Student: Which surface of the target does this antibody Fv cover? The target is a bacterial dinitrogenase iron-molybdenum cofactor biosynthesis protein.

Target sequence: MKICITSQGNNLDSEIDPRFGRCKYFIFVDKDGLEFEAIQNPNVEARGGAGIQSGQLVAGREVEAVLTGNVGPNAFETLKAANIDVITGLSGTVKEAIARYKKGEFEVTQGPSVSSKFGLPS

Starting Fv: VH: QVQLEQSGAEVKKPGSSVKVSCKASGPGFIDFGISWVRQAPGQGLEWMGRINPRRGEINYAQKFQGRVTFTADKSTATSYMELRSLKSEDTAVYYCARPVHGPGGEASVVWGLGTTVTVSS VL: DIVMTQSPLSLPVIPGEPASISCRSSQSHLNPIYKNNLDWYLQKPGQSPQLLIYLLSKRASGVPDRFSGSGSGTDFTLTISRVEAEDVGVYYCLQENTNGLMTFGGGTKLEIK

A model of the two together, with the target as the first chain:
């Protein structure tokens, strides 16, 4: 089984992309950390449904968990339906998130999350 | 705040077993790895292993493989460490430890106060 | 298994001066994820251990910036830029290998002269 991290770049030293549906890259890594695959997200500029489309993309790859900053309701439901654990609120580098995940440092998110844009009322 | 409450001190005879408990306060018990570490009198820290209740993954240090068993009870938020075939050199303080997060998401670790196990004839 | 060797075993220091503690891993071949997965702990007299540094150089929650970690390969260093009386205790490094097994170093006792 693999884990998926949303990333701003195509390698393990890249910063986590806080967005799930419109992240720049998905990084898929084996839990032993020896091999990874970076996929440029085709849904970055989707007019709508990026959360569902990205959730389906990740669900099509034997993934046990997604590590990201924020996840919207549609993405969360898509991932949950595929029995994929969702971990939110992460920042820092992709490799950092992998190491902390393996130590069991993260709580699994029980519902969708949404980042506030700067200046938006909440 | 997360707190780890460990069972009380035990005095055991050689050849017997001991089972130490570690009850976690707060939600999310199944998500976090629980580590077991011991410290013999006047000695350094010795990592015994880790259990992840959600994934069912357990890692035992090689020295304890075959003699130690970790279990977790999700309904009571309690982890257990059982050490069998006790010897006098197993006399130590046994700690459980669990990760937590600071306000900025930085790591930290909560430790139990330790359980003293004395093995003597 | 990895063997973690710390030096010195005992480190007497004058308050206000810097201190440096070394930790060496017996295994030079670590995968890219775990090569920097080294933590530092402090155990003050009569207390449970407390995390100081994780992932080689990151300070744990509440740890003052006089503590810093560095290193690469098999050689790691904890630096205290200005030792304070409250820093006394035993310092341990801790490294995780690719199998998820962890190993403590033997400890370094920091004392005030």
């Amino acid at each position: 089984m693999k884990i998926c991290i949303t990333s701003q770049g195509n390698n393990l030293d890249s910063e986590i992309d806080p967005r799930f549906g419109r992240c720049k890259y998905f990084i898929f890594v084996d839990k032993d950390g020896l091999e990874f695959e970076a996929i440029q997200n085709p849904n970055v500029e989707a007019r709508g449904g990026a959360g569902i489309q990205s959730g389906q993309l990740v669900a099509g790859r034997e993934v046990e968990a997604v590590l990201t900053g924020n996840v919207g309701p549609n993405a969360f439901e898509t991932l949950k339906a595929a029995n994929i654990d969702v971990i939110t609120g992460l920042s820092g580098t992709v490799k950092e998130a992998i190491a902390r995940y393996k130590k069991g440092e993260f709580e699994v998110t029980q519902g969708p999350s949404v980042s506030s844009k700067f200046g938006l009322p909440s | 705040q997360v707190q780890l409450e460990q069972s009380g001190a035990e005095v055991k005879k050689p050849g017997s077993s001991v089972k130490v408990s570690c009850k976690a306060s707060g939600p999310g018990f199944i998500d976090f790895g629980i580590s077991w570490v011991r410290q013999a009198p006047g000695q350094g820290l010795e990592w015994m292993g880790r259990i992840n209740p959600r994934r069912g993954e357990i890692n035992y240090a090689q020295k304890f493989q075959g003699r130690v068993t970790f279990t977790a009870d999700k309904s009571t938020a309690t982890s257990y460490m059982e050490l069998r075939s006790l010897k006098s050199e197993d006399t130590a303080v046994y700690y459980c430890a669990r990760p937590v997060h600071g306000p900025g998401g930085e790591a930290s670790v909560v430790w139990g106060l330790g359980t003293t196990v004395t093995v003597s004839s | 298994d990895i063997v973690m060797t710390q030096s010195p075993l005992s480190l007497p220091v004058i308050p206000g001066e810097p201190a440096s503690i070394s930790c060496r891993s017996s295994q030079s071949h670590l995968n890219p994820i775990y090569k920097n997965n080294l933590d530092w702990y402090l155990q003050k007299p009569g207390q449970s251990p407390q995390l100081l540094i994780y992932l080689l150089s990151k300070r744990a929650s509440g740890v003052p910036d006089r503590f810093s970690g560095s290193g690469s390969g098999t050689d790691f260093t904890l630096t205290i830029s200005r030792v304070e009386a409250e820093d006394v205790g035993v310092y341990y490094c801790l490294q995780e290998n690719t199998n998820g097994l962890m190993t403590f170093g033997g400890g370094t006792k920091l004392e005030i002269k």

Tutor: Mainly a charged helix, K95 to K103, and the following loop, G104 to V108, along with nearby K31 and D85. The light chain lies mostly against the helix, the heavy chain along the loop. Binder residues are marked heavy or light, and unmarked ones belong to the target; numbering runs sequentially along each chain. Every structure and binding effect here is computed, not measured.

Student: What does heavy R54E, in CDR-H2, do in the first round?

Tutor: Predicted affinity falls sharply. The arginine forms a salt bridge with D85 and rests against V108, whereas the variant cannot be placed reliably. Glutamate probably turns attraction to D85 into repulsion. The starting design remains the baseline.

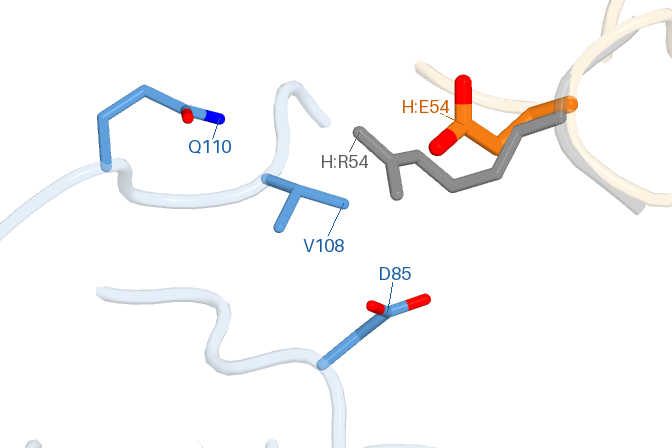
Heavy R54E is overlaid on the earlier pose near D85 and V108, with the old side chain gray, the new one orange and target residues blue. Throughout, dashed lines are the polar contacts of just the one model drawn; only those that persist from model to model count as bonds in the text.

Student: And heavy P99H + heavy H101S, in CDR-H3?

Tutor: The pair is predicted to be tolerated, leaving the baseline unchanged. Heavy H99 lies against E105 as proline does. Heavy S101 gives up packing with F106 but hydrogen-bonds to R100 and the E105 backbone, so gains and losses may cancel.

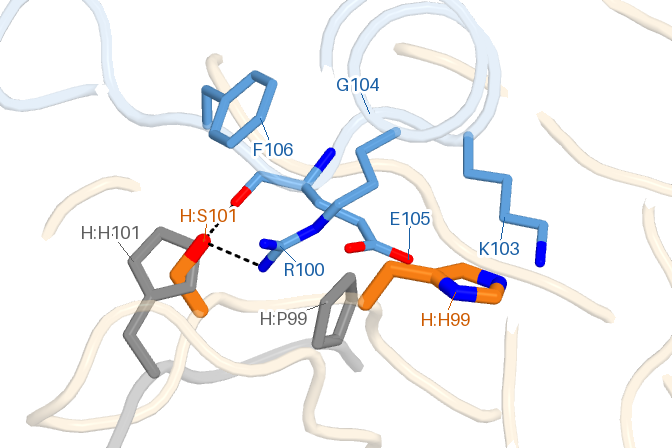
Heavy P99H + heavy H101S are shown with R100, E105 and F106.

Student: What about heavy F32Y + heavy A107S, in CDR-H1 and CDR-H3?

Tutor: This scores above the baseline and replaces it. Tyrosine loses contact with F106 but stays against E105 and E107, adding a hydrogen bond to E107. Serine hydrogen-bonds to R100 and E105, which alanine only grazes. Both new hydroxyls suit this charged surface, though neither can take sole credit.

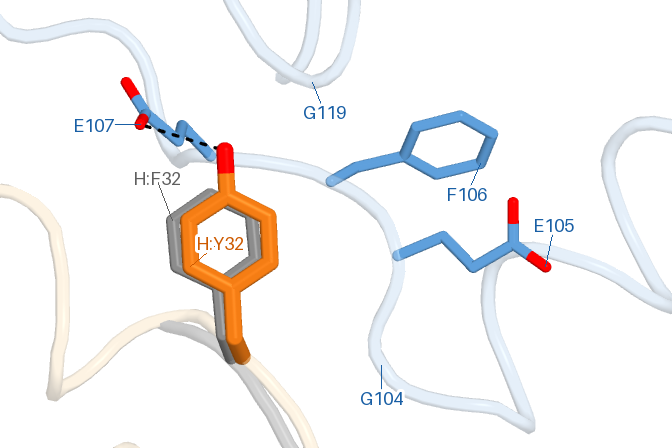
Heavy F32Y is shown beside E105, F106 and E107.

Student: How does heavy P27V + heavy G105A fare in those same loops?

Tutor: It is a much poorer predicted binder. Heavy position 27 still only brushes E107, and heavy position 105 keeps its backbone hydrogen bond to R100. Heavy R50 loses a bond to the K102 backbone, but the contacts hardly explain so large a drop.

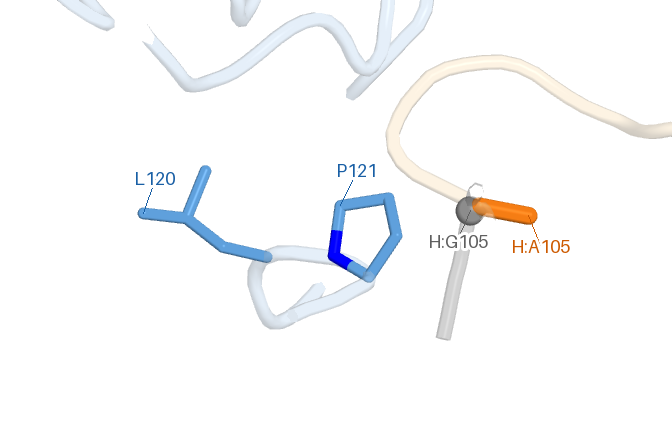
Heavy G105A is shown with L120 and P121.

Student: What follows from heavy V100Q, in CDR-H3?

Tutor: It scores level with the baseline and is not kept. Valine has no consistent target contact, and glutamine just reaches E105. Elsewhere, heavy R55 trades a hydrogen bond to E64 for one to Y101, and heavy R50 releases K102 and K103.

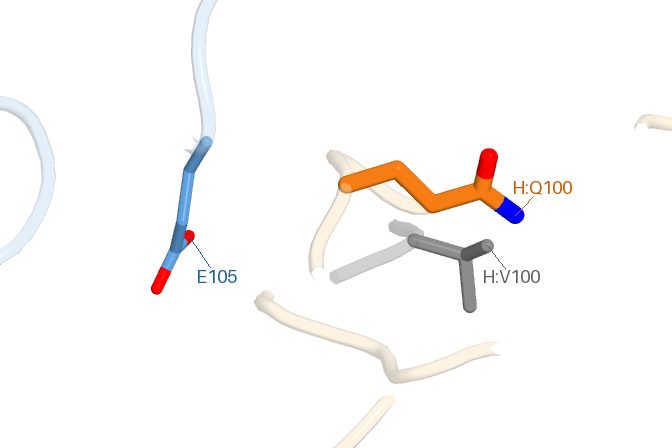
Heavy V100Q is shown near E105.

Student: And next door, heavy P99R?

Tutor: That is predicted to weaken binding. Arginine keeps proline's packing with E105 and adds a salt bridge, but the pose shifts, and heavy D31 loses its contact with E107 and its bond to the V108 backbone. Accommodating the long side chain may cost more than the bridge returns.

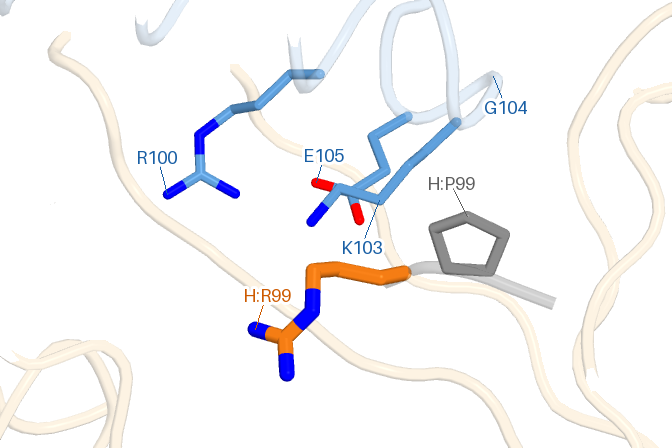
Heavy P99R is shown with R100, K103 and E105.

Student: What happens with heavy Y32Q + light Y34F, in each chain's first CDR?

Tutor: Predicted affinity falls steeply, and no dependable pose emerges. In the baseline, heavy Y32 packs against and hydrogen-bonds to E107, and light Y34 does likewise with K102. One replacement removes a ring, the other a hydroxyl, and this round cannot separate their effects.

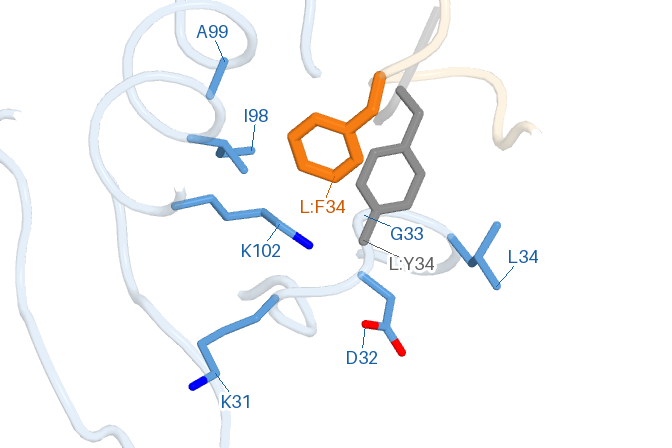
Light Y34F is shown with K31, I98 and K102.

Student: How about heavy N52Y + light T98S, in CDR-H2 and CDR-L3?

Tutor: It scores far below the baseline. The asparagine only skims K102 to G104, and the threonine skims L34; the variant's placement is uncertain. Such faint contacts explain little, although tyrosine may be too bulky at the helix end.

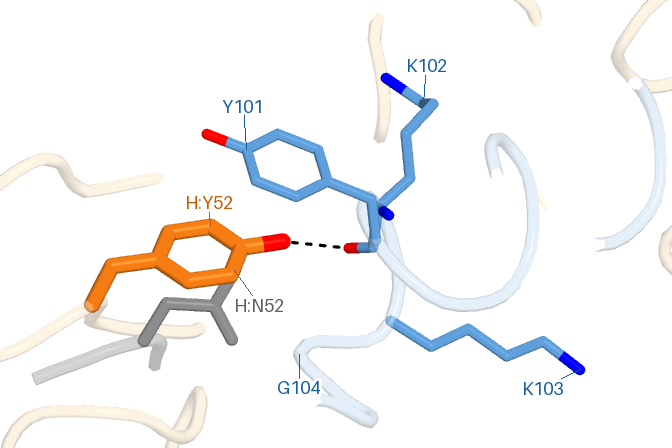
Heavy N52Y is shown beside K102, K103 and G104.

Student: And heavy G102W + light L55K, in CDR-H3 and CDR-L2?

Tutor: The pair is predicted to be severely damaging, with no trustworthy pose. The glycine has no lasting target contact, while the leucine rests on E96. Tryptophan might distort its loop, or lysine might sit badly near K95 and R100 despite the acidic E96.

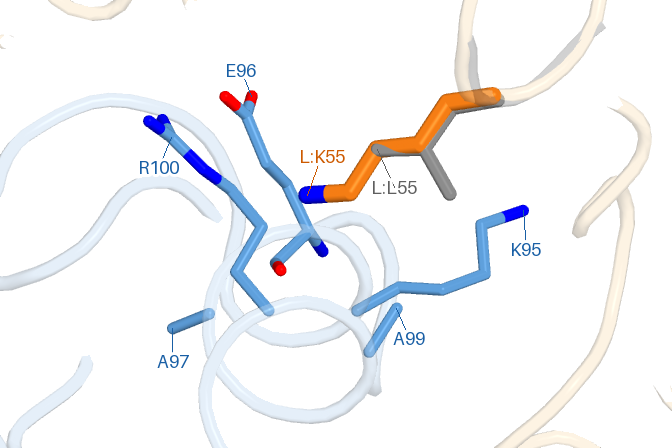
Light L55K is overlaid on the earlier pose near K95, E96 and R100.

Student: What does heavy D31Q + light N31G do, in CDR-H1 and CDR-L1?

Tutor: It is predicted to weaken binding greatly. The aspartate lies against E107 and V108 and bonds to the V108 backbone, while the asparagine leans on L34. The variant has no reliable pose, so disturbing these contacts may outweigh removing a negative charge beside E107.

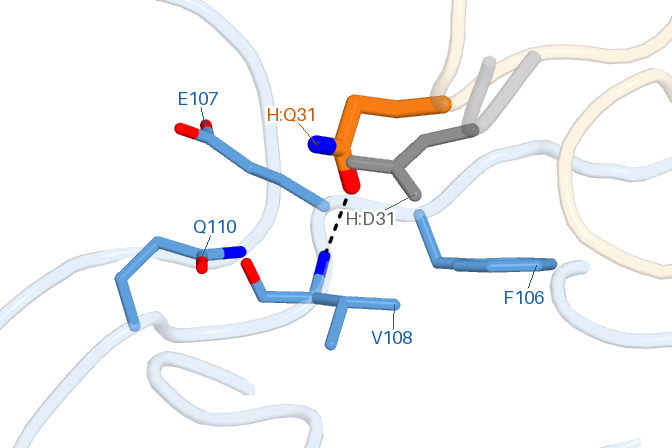
Heavy D31Q is shown with E107 and V108.

Student: What of heavy R55H + light I33V, in CDR-H2 and CDR-L1?

Tutor: This is a far poorer predicted binder, with an unresolved pose. The arginine reaches the E64 backbone and forms a salt bridge with D85; the isoleucine sits against hydrophobic L12 and V29. Both replacements are shorter and may fall short of those partners, and histidine is mostly uncharged.

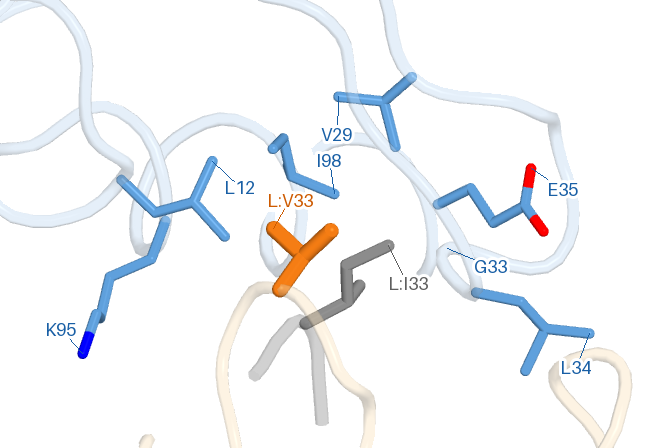
Light I33V is shown with L12, V29 and I98.

Student: And heavy G28N, in CDR-H1?

Tutor: Predicted affinity rises, making this the baseline. Glycine scarcely meets E107, whereas asparagine packs against it and forms a hydrogen bond. Heavy D31 also no longer holds its like charge close to E107. A neutral hydrogen-bond donor appears to suit this glutamate.

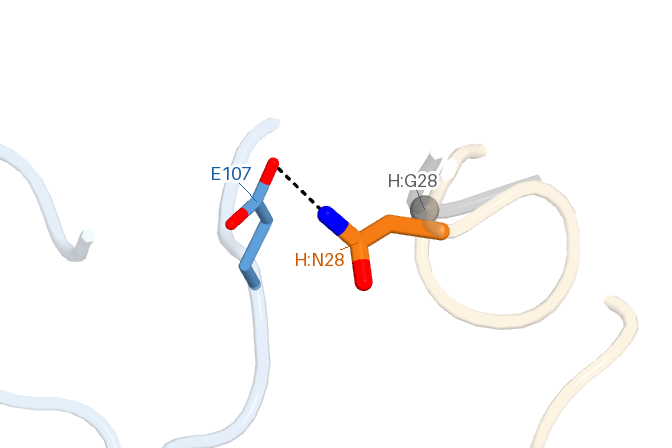
Heavy G28N is shown beside E107.

Student: How does heavy N52I + heavy E106G do, in CDR-H2 and CDR-H3?

Tutor: It is predicted to strengthen binding and becomes the baseline. Isoleucine settles against G104, which asparagine only skims. Glycine makes a backbone hydrogen bond to R100, which glutamate hardly contacts. Heavy R55 also moves from E64 and D85 to Y101. Closer packing or a more flexible loop could each contribute.

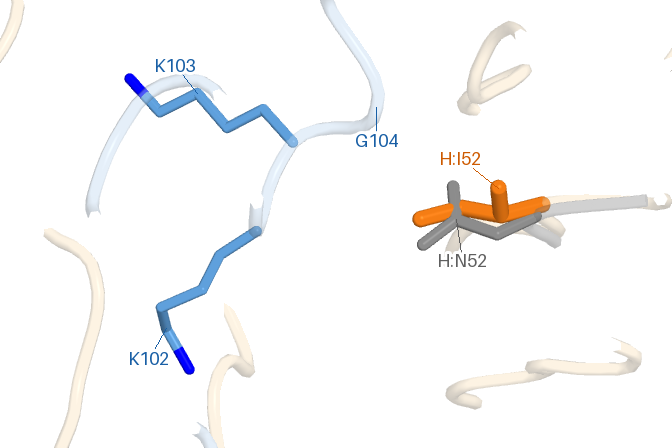
Heavy N52I is shown with K102, K103 and G104.

Student: What about light Y34F + light K58R, in CDR-L1 and CDR-L2?

Tutor: Predicted affinity holds steady, and the baseline stays. Phenylalanine loses tyrosine's hydrogen bonds to K31 and K102 but nestles among D32, I98, A99 and K102. Arginine preserves lysine's salt bridge with E96. This points toward heavy Y32Q as the earlier problem, though the backgrounds differ.

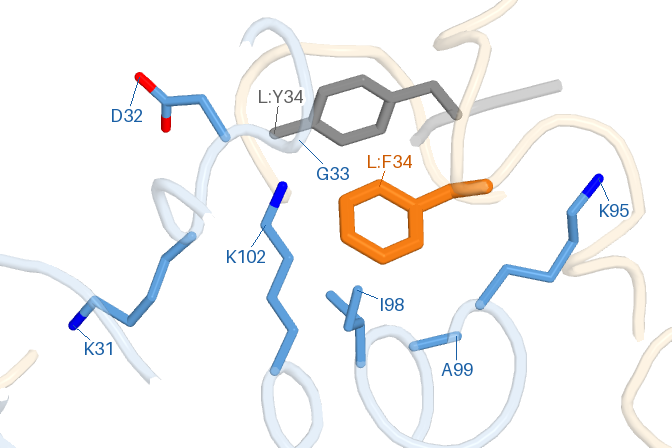
Light Y34F is shown among D32, I98, A99 and K102.

Student: And heavy I52Y + heavy G106E?

Tutor: The variant scores far below the baseline. Tyrosine keeps the G104 contact and adds a bond to the K102 backbone, but heavy R50 comes off K103 and heavy R55 loses contacts with Y101. The restored glutamate forfeits the backbone bond to R100. Both variants with heavy Y52 fare badly, suggesting crowding, but neither isolates it.

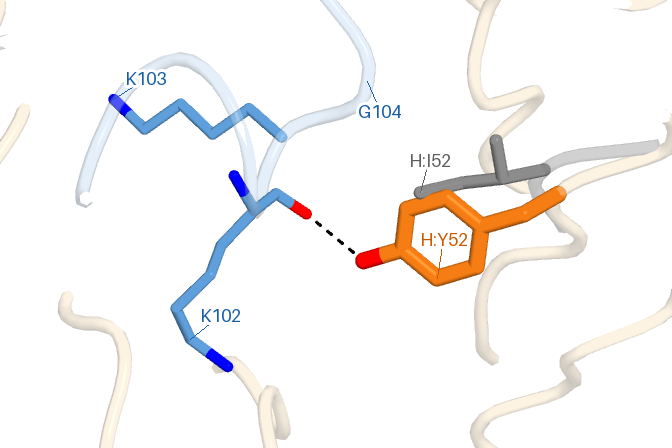
Heavy I52Y is shown beside K102, K103 and G104.

Student: What comes of heavy N28L + heavy P99R?

Tutor: Predicted affinity falls a long way. Leucine still touches E107 but cannot make asparagine's hydrogen bond. Arginine again bridges to E105, while bringing its positive charge close to K103. Both may contribute.

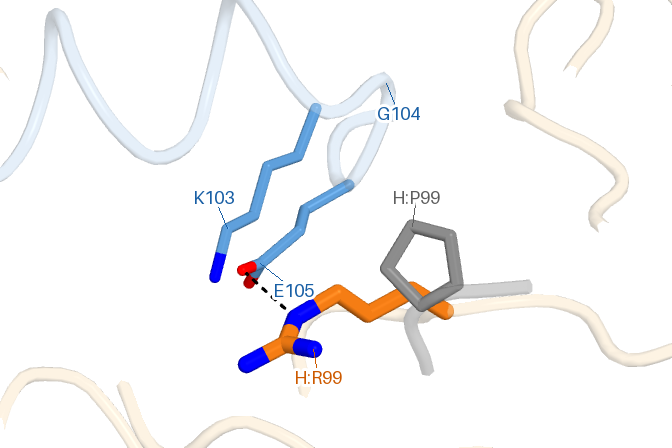
Heavy P99R is shown with K103, G104 and E105.

Student: Which design comes out best overall?

Tutor: The one carrying heavy G28N + heavy F32Y + heavy N52I + heavy E106G + heavy A107S. It scores far above the start, with a confidently predicted interface.

Final Fv: VH: QVQLEQSGAEVKKPGSSVKVSCKASGPNFIDYGISWVRQAPGQGLEWMGRIIPRRGEINYAQKFQGRVTFTADKSTATSYMELRSLKSEDTAVYYCARPVHGPGGGSSVVWGLGTTVTVSS VL: DIVMTQSPLSLPVIPGEPASISCRSSQSHLNPIYKNNLDWYLQKPGQSPQLLIYLLSKRASGVPDRFSGSGSGTDFTLTISRVEAEDVGVYYCLQENTNGLMTFGGGTKLEIK

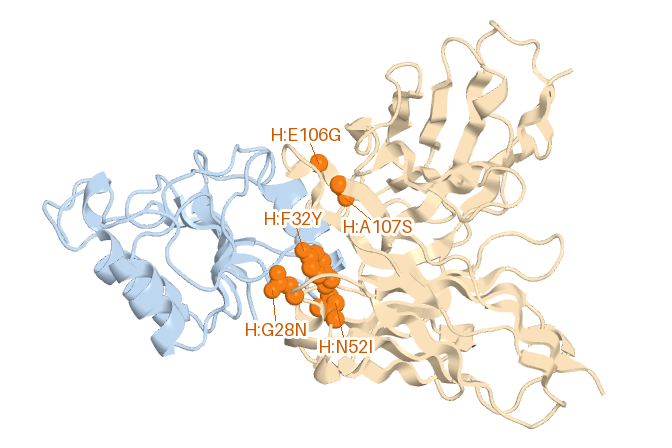
The final complex shows the target in pale blue and the binder in pale orange, with side chains that differ from the start as orange spheres.

Student: So what does this target want from a binder?

Tutor: The predictions favor neutral hydrogen-bond donors facing the acidic loop: heavy N28 and heavy Y32 at E107, and heavy S107 at E105. Near the helix end they favor moderate hydrophobic bulk at heavy position 52, against G104, and glycines at heavy positions 105 and 106, whose backbones bond to R100. Of the retained replacements, only heavy G28N is assessed alone.

They also favor keeping complementary charges: heavy R54 with D85, and lysine or arginine at light position 58 with E96. Heavy E57, light D39 and light E96 pair with K31, K103 and K102 respectively, though none is varied. Light position 34 appears to accept tyrosine or phenylalanine.

The clearest things to avoid are glutamate at heavy position 54 and arginine at heavy position 99. Paired replacements also caution against tyrosine at heavy position 52, losing the ring of heavy Y32, and disturbing heavy D31, heavy R55, light N31, light I33 or light L55. An added salt bridge need not raise predicted affinity when neighboring contacts are lost.